Interviewer: What is the target?

Designer: A phosphohistidine phosphatase from Salinivirgaceae, possibly just one domain of it. The binder is a nanobody of 120 residues.

Interviewer: The target sequence is: MKRLVLVRHGKADQSGLVDNDFERTLIKKGQKDARFIAGVLKDQGLKPDLLITSDAFRAFETAKIFADILGYNPDKILKEHFLYDGYTTGQLIDFIAQQAGTSETIFVFGHNPFISQSGIRLSKNFHQSFPTSGCLGLKFDHENWNVDPGTGEIDFFEFPKKYM

The starting nanobody is: EVQLVESGGGLVQPGGSLRLSCAASGFTISDFAMAWFRQAPGKEREFVAESFDPDDTDYGASVVGRFTMSRDDSKNTVYLQMNSLRAEDTAVYYCAAMDKYDPEPDEWYWGQGTLVTVSS

Here is the predicted structure of the unmutated complex.
């Protein structure tokens, strides 16, 4: 049983005056929402074996918040620029399979539209766009991480507005 | 019933600016993720920007820092401010919408497009 958790970064600064989109950071609401959602996952008993994140500041900050709450060493978080630049779902799966080792629960932190597209293409029946701090858990009945698209069963879809 | 109508395209010199508008009818944009895509001749459609909520926007790497998407939910309209335009920005620009909470299979609603030409 392989579990993939797809996470869109928390709410970030949208002032429009930041010179560098890559360096936009989470606002306080984004930090609080990320902590809350990570807490929901912790209460469900999730323990990550591997965290992979876009290296954009807002995604990496979200991953660090999840690492703290879920008891994962933040120094072991893998940062990957392609998660910021864009990718196909196939490229994401190939990368995961290459990096996974013995991992059974893997978290990937990224951006729309690619994180939403991956959720849709990997799942049997997920059809939604991710809000910020949205988390989709997919389960695959596979021996390795070369999972078949469209076979992921929805374990959960958590997002801040669900609890408001 | 559902309609997205883009406007504001045209011919512009490199380094110039344009502002695109997309008027929506038949639905309330506050219930939808709104986006801009573009398609250059002979190329695949490319993501430009997405606004899930008014203060929640992501940009494609090729346009970040130069383009600004905004939305005015009271006018049911989204905008794309395009600055520092380059020849590579020449494309048909499409407005798109997706229901946030109950989309049927991976389905965007598309506008007809508006042509932007950046010529030296």
């Amino acid at each position: 049983m392989k579990r993939l958790v797809l996470v869109r970064h928390g709410k970030a600064d949208q002032s429009g005056l930041v010179d560098n989109d890559f360096e936009r950071t989470l606002i306080k609401k984004g930090q609080k929402d990320a902590r809350f959602i990570a807490g929901v996952l912790k209460d469900q008993g999730l323990k990550p074996d591997l965290l992979i994140t876009s290296d954009a500041f807002r995604a990496f900050e979200t991953a660090k918040i999840f690492a703290d709450i879920l008891g994962y060493n933040p120094d072991k978080i893998l940062k990957e620029h392609f998660l910021y630049d864009g990718y196909t779902t196939g490229q994401l799966i190939d990368f995961i399979a290459q990096q996974a080792g013995t991992s059974e629960t893997i978290f990937v932190f990224g951006h729309n539209p690619f994180i939403s597209q991956s959720g849709i293409r990997l799942s049997k029946n997920f059809h939604q766009s991710f809000p910020t701090s949205g988390c989709l858990g997919l389960k695959f009945d596979h021996e390795n991480w070369n999972v078949d698209p469209g076979t992921g069963e929805i374990d959960f879809f958590e997002f801040p507005k669900k609890y408001m | 019933e559902v309609q997205l109508v883009e406007s504001g395209g045209g011919l512009v010199q490199p380094g110039g600016s344009l502002r695109l508008s997309c008027a929506a009818s038949g639905f309330t944009i506050s219930d939808f993720a709104m986006a801009w895509f573009r398609q250059a001749p002979g190329k695949e459609r490319e993501f430009v920007a997405e606004s899930f909520d008014p203060d929640d926007t992501d940009y494609g790497a090729s346009v970040v820092g130069r383009f600004t998407m905004s939305r005015d939910d009271s006018k049911n309209t989204v905008y794309l401010q395009m600055n520092s335009l380059r020849a590579e920005d020449t494309a048909v620009y499409y407005c798109a919408a997706m229901d946030k909470y109950d989309p049927e299979p991976d389905e965007w609603y598309w506008g007809q497009g508006t042509l932007v030409t950046v010529s030296s």

What is the site like?

Designer: It is mostly loops and helices. The target offers basic residues, including Arg8, Lys11, Arg24 and Arg58, and a loop running from His127 to Thr132. Numbering is sequential along each chain, not by an antibody scheme. Every structure and binding effect here, however plausible, is computed rather than measured.

Interviewer: The first round is F52I, in the binder's CDR2. The starting design has no reliable pose, so Phe52 has no known partners. Is the swap predicted to help or harm binding?

Designer: Harm. The pose remains uncertain, so no contact explains why.

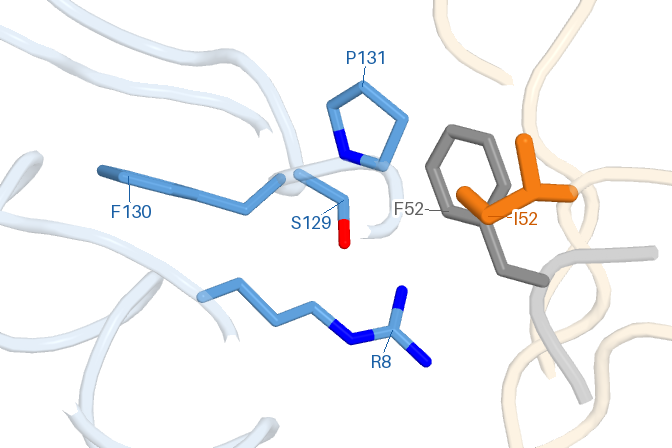
F52I near target Arg8, Ser129, Phe130 and Pro131, with the old side chain gray, the new one orange and the target's residues blue. Dashes in these pictures mark polar contacts in a single prediction; the description keeps to bonds found in a majority of the models.

Interviewer: Does F52L, at the same position, tend to improve or spoil predicted binding?

Designer: It tends to spoil it, again without a settled pose. Leucine and isoleucine are both hydrophobic, so perhaps the ring's size or flatness matters.

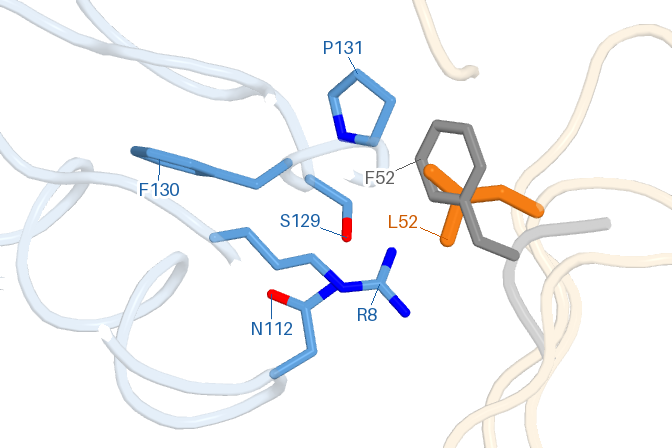
F52L with target Arg8, Asn112, Ser129, Phe130 and Pro131.

Interviewer: Next, F52M comes with D106G in CDR3, where Asp106 also has no known partner. Is this variant expected to bind more or less avidly than the start?

Designer: About equally, so the start stays. Met52 rests against target Ser129, while Gly106 makes no lasting contact. Flexible methionine may stand in for the ring, but the two effects can't be separated.

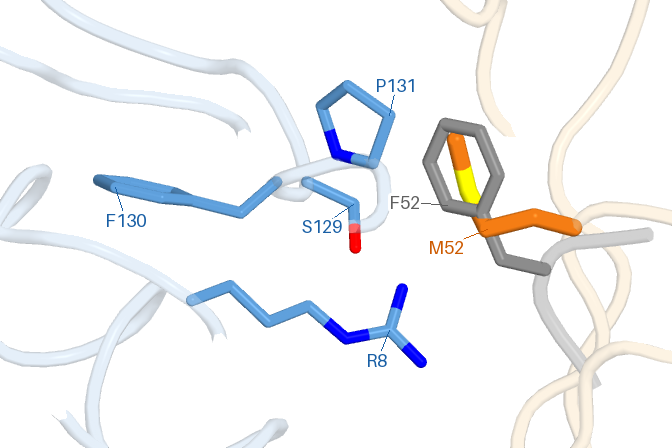
F52M with target Arg8, Ser129, Phe130 and Pro131.

Interviewer: Take D58R in CDR2 with P105G in CDR3, neither yet placed against the target. Help or harm?

Designer: Harm, in the prediction, and the pose is unresolved. A positive charge might suit a basic site poorly, or glycine might loosen the loop.

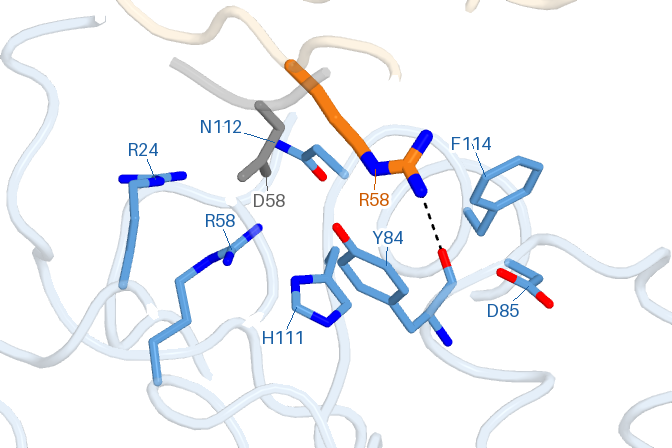
D58R with target Arg24, Arg58, Tyr84, Asp85, His111, Asn112 and Phe114.

Interviewer: Back at Phe52, does F52G improve or spoil things?

Designer: It is predicted to spoil binding. There is no dependable pose, but losing the whole side chain fits the idea that this position needs bulk.

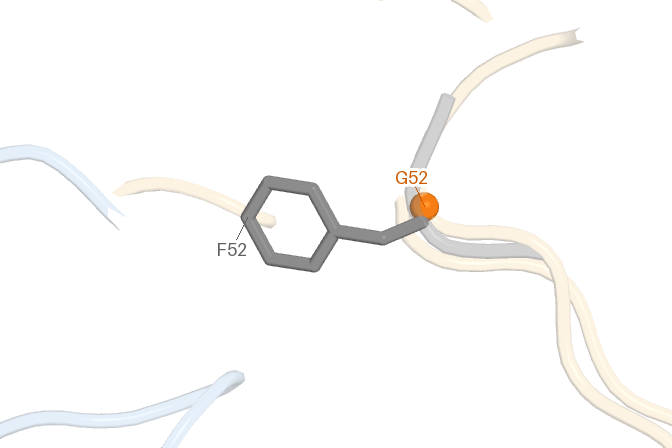
F52G, with the old binder laid onto the new pose and no target residue close enough to draw.

Interviewer: D56N changes another CDR2 residue with no assigned contacts. More avid or less?

Designer: Less, as modelled, and still not convincingly docked. Asparagine keeps the size and drops the charge, which suggests the charge is useful.

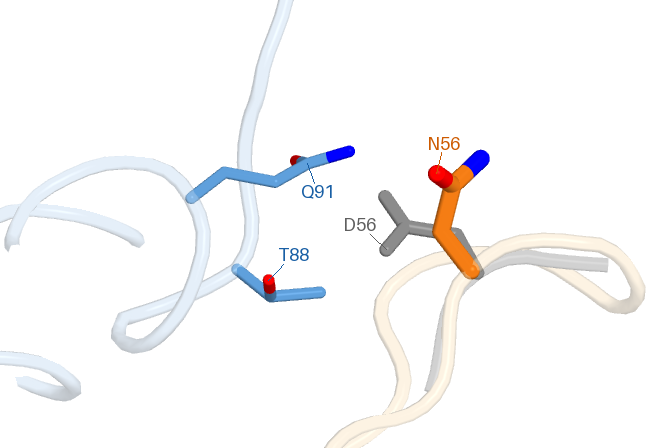
D56N with target Thr88 and Gln91, the old binder laid onto the new pose.

Interviewer: What about D55F with D58N, both in CDR2 and without known partners?

Designer: They harm predicted binding, and the pose stays uncertain. Two negative charges go at once, so I can't blame either swap alone.

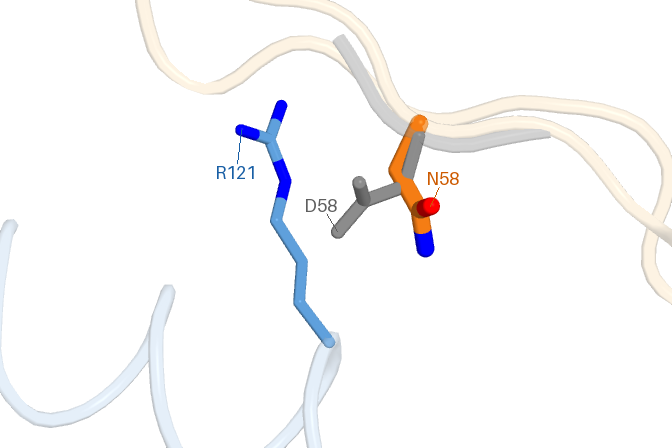
D58N with target Arg121, the old binder laid onto the new pose.

Interviewer: D55E keeps the charge of Asp55. Does it improve or spoil binding?

Designer: It tends to spoil it in the prediction. With no trustworthy pose, I can only suggest that side-chain length matters here too.

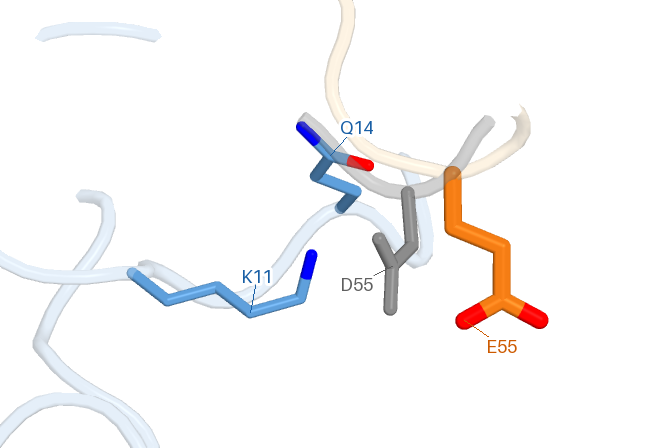
D55E with target Lys11 and Gln14.

Interviewer: Now D99G and E104L, in CDR3 of the still undocked starting design. More or less avid?

Designer: Far more avid, by prediction, and this becomes the best design so far. Gly99 forms a backbone-to-backbone hydrogen bond with target Ser129, while Leu104 has no steady partner. Glycine may let the loop come close enough to pair backbones, and shedding two acids may help as well. Neither swap is tried alone, so they share the credit.

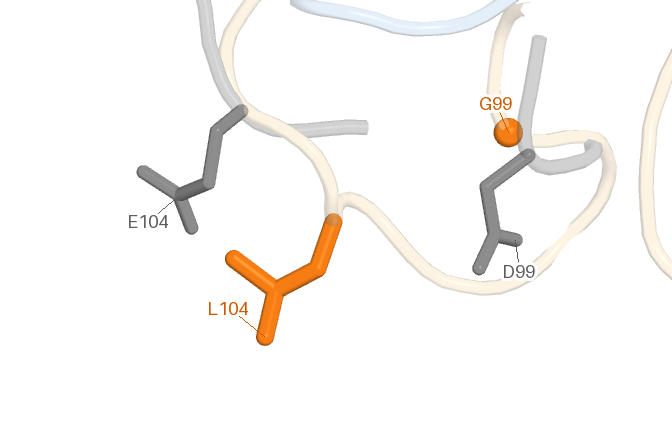
D99G and E104L, with no target residue close enough to draw.

Interviewer: On that design comes M98L. CDR3's Met98 lies against target Ile120, Gln128 and Ser129. Does it help or harm?

Designer: It helps predicted binding and is carried forward. Leu98 touches the same residues, so the contacts alone don't explain the gain. A branched, less flexible side chain may fit more snugly against Ile120.

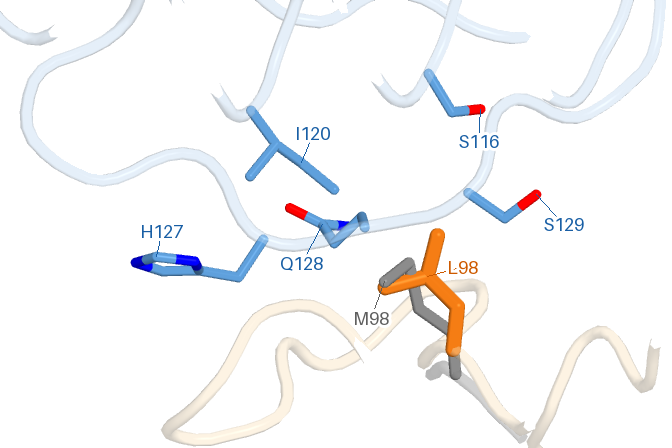
M98L with target Ser116, Ile120, His127, Gln128 and Ser129.

Interviewer: Next are D55N and D56Y. The binder's Asp55 now has a salt bridge to target Lys11, and Asp56 has one to Arg8. Do the swaps improve or spoil binding?

Designer: They spoil it badly in the model, and the pose becomes unreliable. Neither replacement can form a salt bridge, which is the likely reason. I can't divide the loss between them, though the earlier single swaps also favor aspartate at both positions.

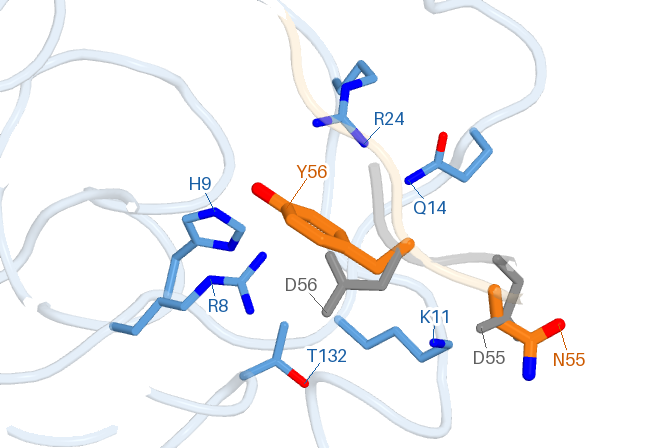
D55N and D56Y with target Arg8, His9, Lys11, Gln14, Arg24 and Thr132, the variant laid onto the earlier design's pose.

Interviewer: In CDR3, Tyr101 has a backbone hydrogen bond to target Gln128 and packs against Pro131, Phe159 and Lys161. Is Y101V more or less avid than the best design so far?

Designer: Much less, the prediction says. Val101 only grazes Gln128, and both the hydrogen bond and the packing are gone. Valine is probably too short to reach the surface that the ring covers.

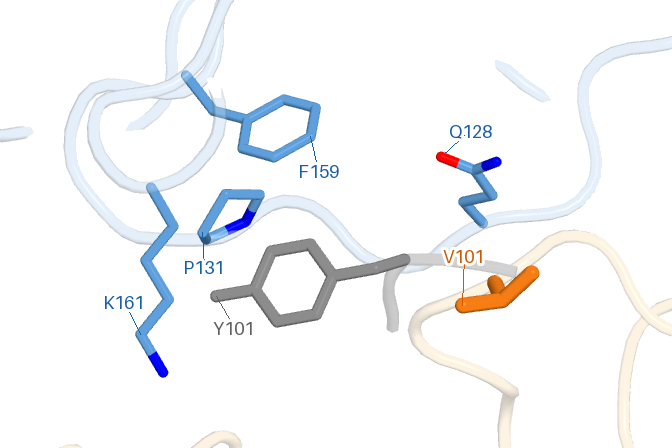
Y101V with target Gln128, Pro131, Phe159 and Lys161.

Interviewer: And Y101D, replacing the same tyrosine. Help or harm?

Designer: It does great harm to predicted binding. Asp101 also just brushes Gln128, and makes no salt bridge with target Lys161. A short hydrophobic residue and a short charged one both fall short, which points to the large aromatic ring.

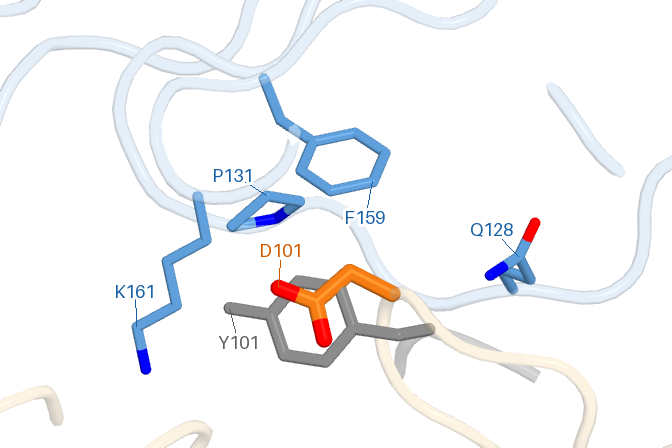
Y101D with target Gln128, Pro131, Phe159 and Lys161.

Interviewer: Pro103, in CDR3, has only a glancing contact with target Gln128. Does P103R improve or spoil binding?

Designer: It is expected to spoil it. Yet Arg103 gains a backbone hydrogen bond to Gln128, and the binder's Asp106 now packs against target His127. These contacts don't account for the loss. Proline may be holding the loop in a useful shape.

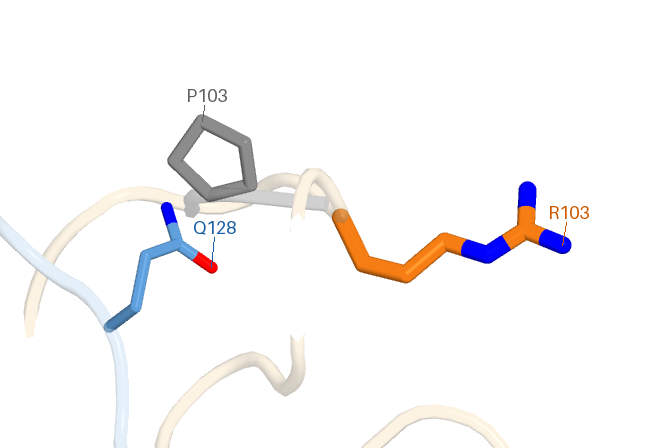
P103R with target Gln128, the old binder laid onto the new pose.

Interviewer: CDR2's Glu50 hydrogen bonds to target Asn112 and Ser129, and also leans on Asn112. Is E50D more or less avid?

Designer: Far less, as computed, and the binder no longer has a credible pose. The charge is unchanged, so reach is the likely problem: one carbon shorter, the acid may miss its partners.

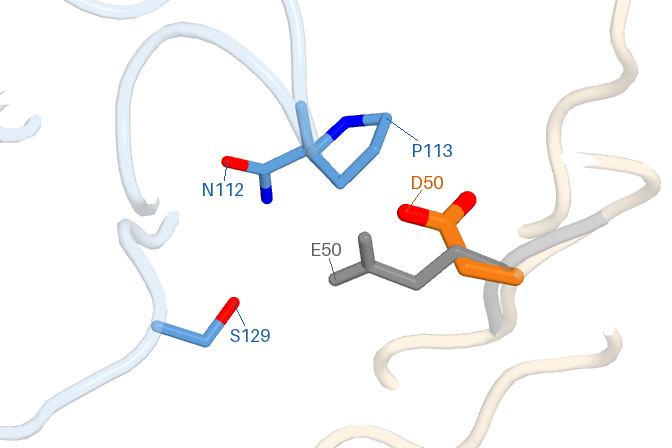
E50D with target Asn112, Pro113 and Ser129, the variant laid onto the earlier design's pose.

Interviewer: Asp106, in CDR3, hardly meets target His127. Does D106L help or harm?

Designer: It helps, by prediction, and is kept. Leu106 packs against His127 and makes a backbone hydrogen bond to it. A nonpolar side chain probably sits against the histidine ring more readily than aspartate, which prefers water, and may steady the backbone too.

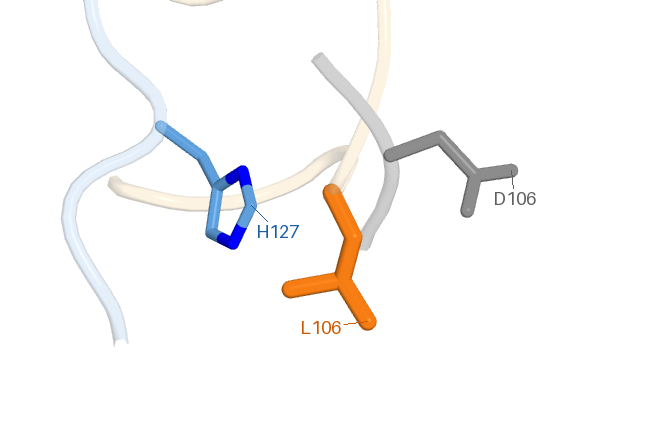
D106L with target His127.

Interviewer: Which design is best overall?

Designer: That one, carrying M98L, D99G, E104L and D106L, all in CDR3. It is predicted to bind far better than the start, with a confidently modelled interface.

Its sequence is: EVQLVESGGGLVQPGGSLRLSCAASGFTISDFAMAWFRQAPGKEREFVAESFDPDDTDYGASVVGRFTMSRDDSKNTVYLQMNSLRAEDTAVYYCAALGKYDPLPLEWYWGQGTLVTVSS

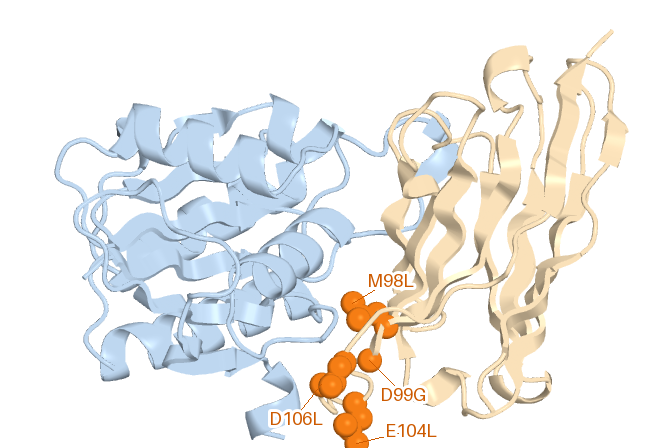
The whole final complex, with the target pale blue, the binder pale orange and the side chains that differ from the start as orange spheres.

Interviewer: So what does this target want from a binder?

Designer: The predictions favor short acids in CDR2 facing the target's basic patch. Binder Asp55 pairs with Lys11 and has a backbone hydrogen bond to Gln14, Asp56 pairs with Arg8, and Asp58 with Arg8, Arg24 and Arg58. Position 50 needs the longer glutamate, which packs on target Asn112 and hydrogen bonds to Ser129. Position 52 suits phenylalanine, lying against target Ser129, Phe130 and Pro131.

In CDR3, they favor close backbone contact with the target's loop, flanked by hydrophobic packing. Binder Gly99 bonds to Ser129, Lys100 and Tyr101 to Gln128, and Leu106 to His127. Leucines suit positions 98 and 106, beside target Ile120 and His127, and 101 needs a large ring to cover Pro131, Phe159 and Lys161.

The binder's Phe47 also packs on target Pro113 and Phe114, Tyr59 on Leu17, and Val64 on Asp21, though no swap tests these.

Interviewer: And what should be avoided?

Designer: The predictions argue against removing the CDR2 charges, shortening Glu50, lengthening Asp55, shrinking Tyr101, or putting isoleucine, leucine or glycine at 52. They also favor proline over arginine at 103, where added contacts come with weaker predicted binding.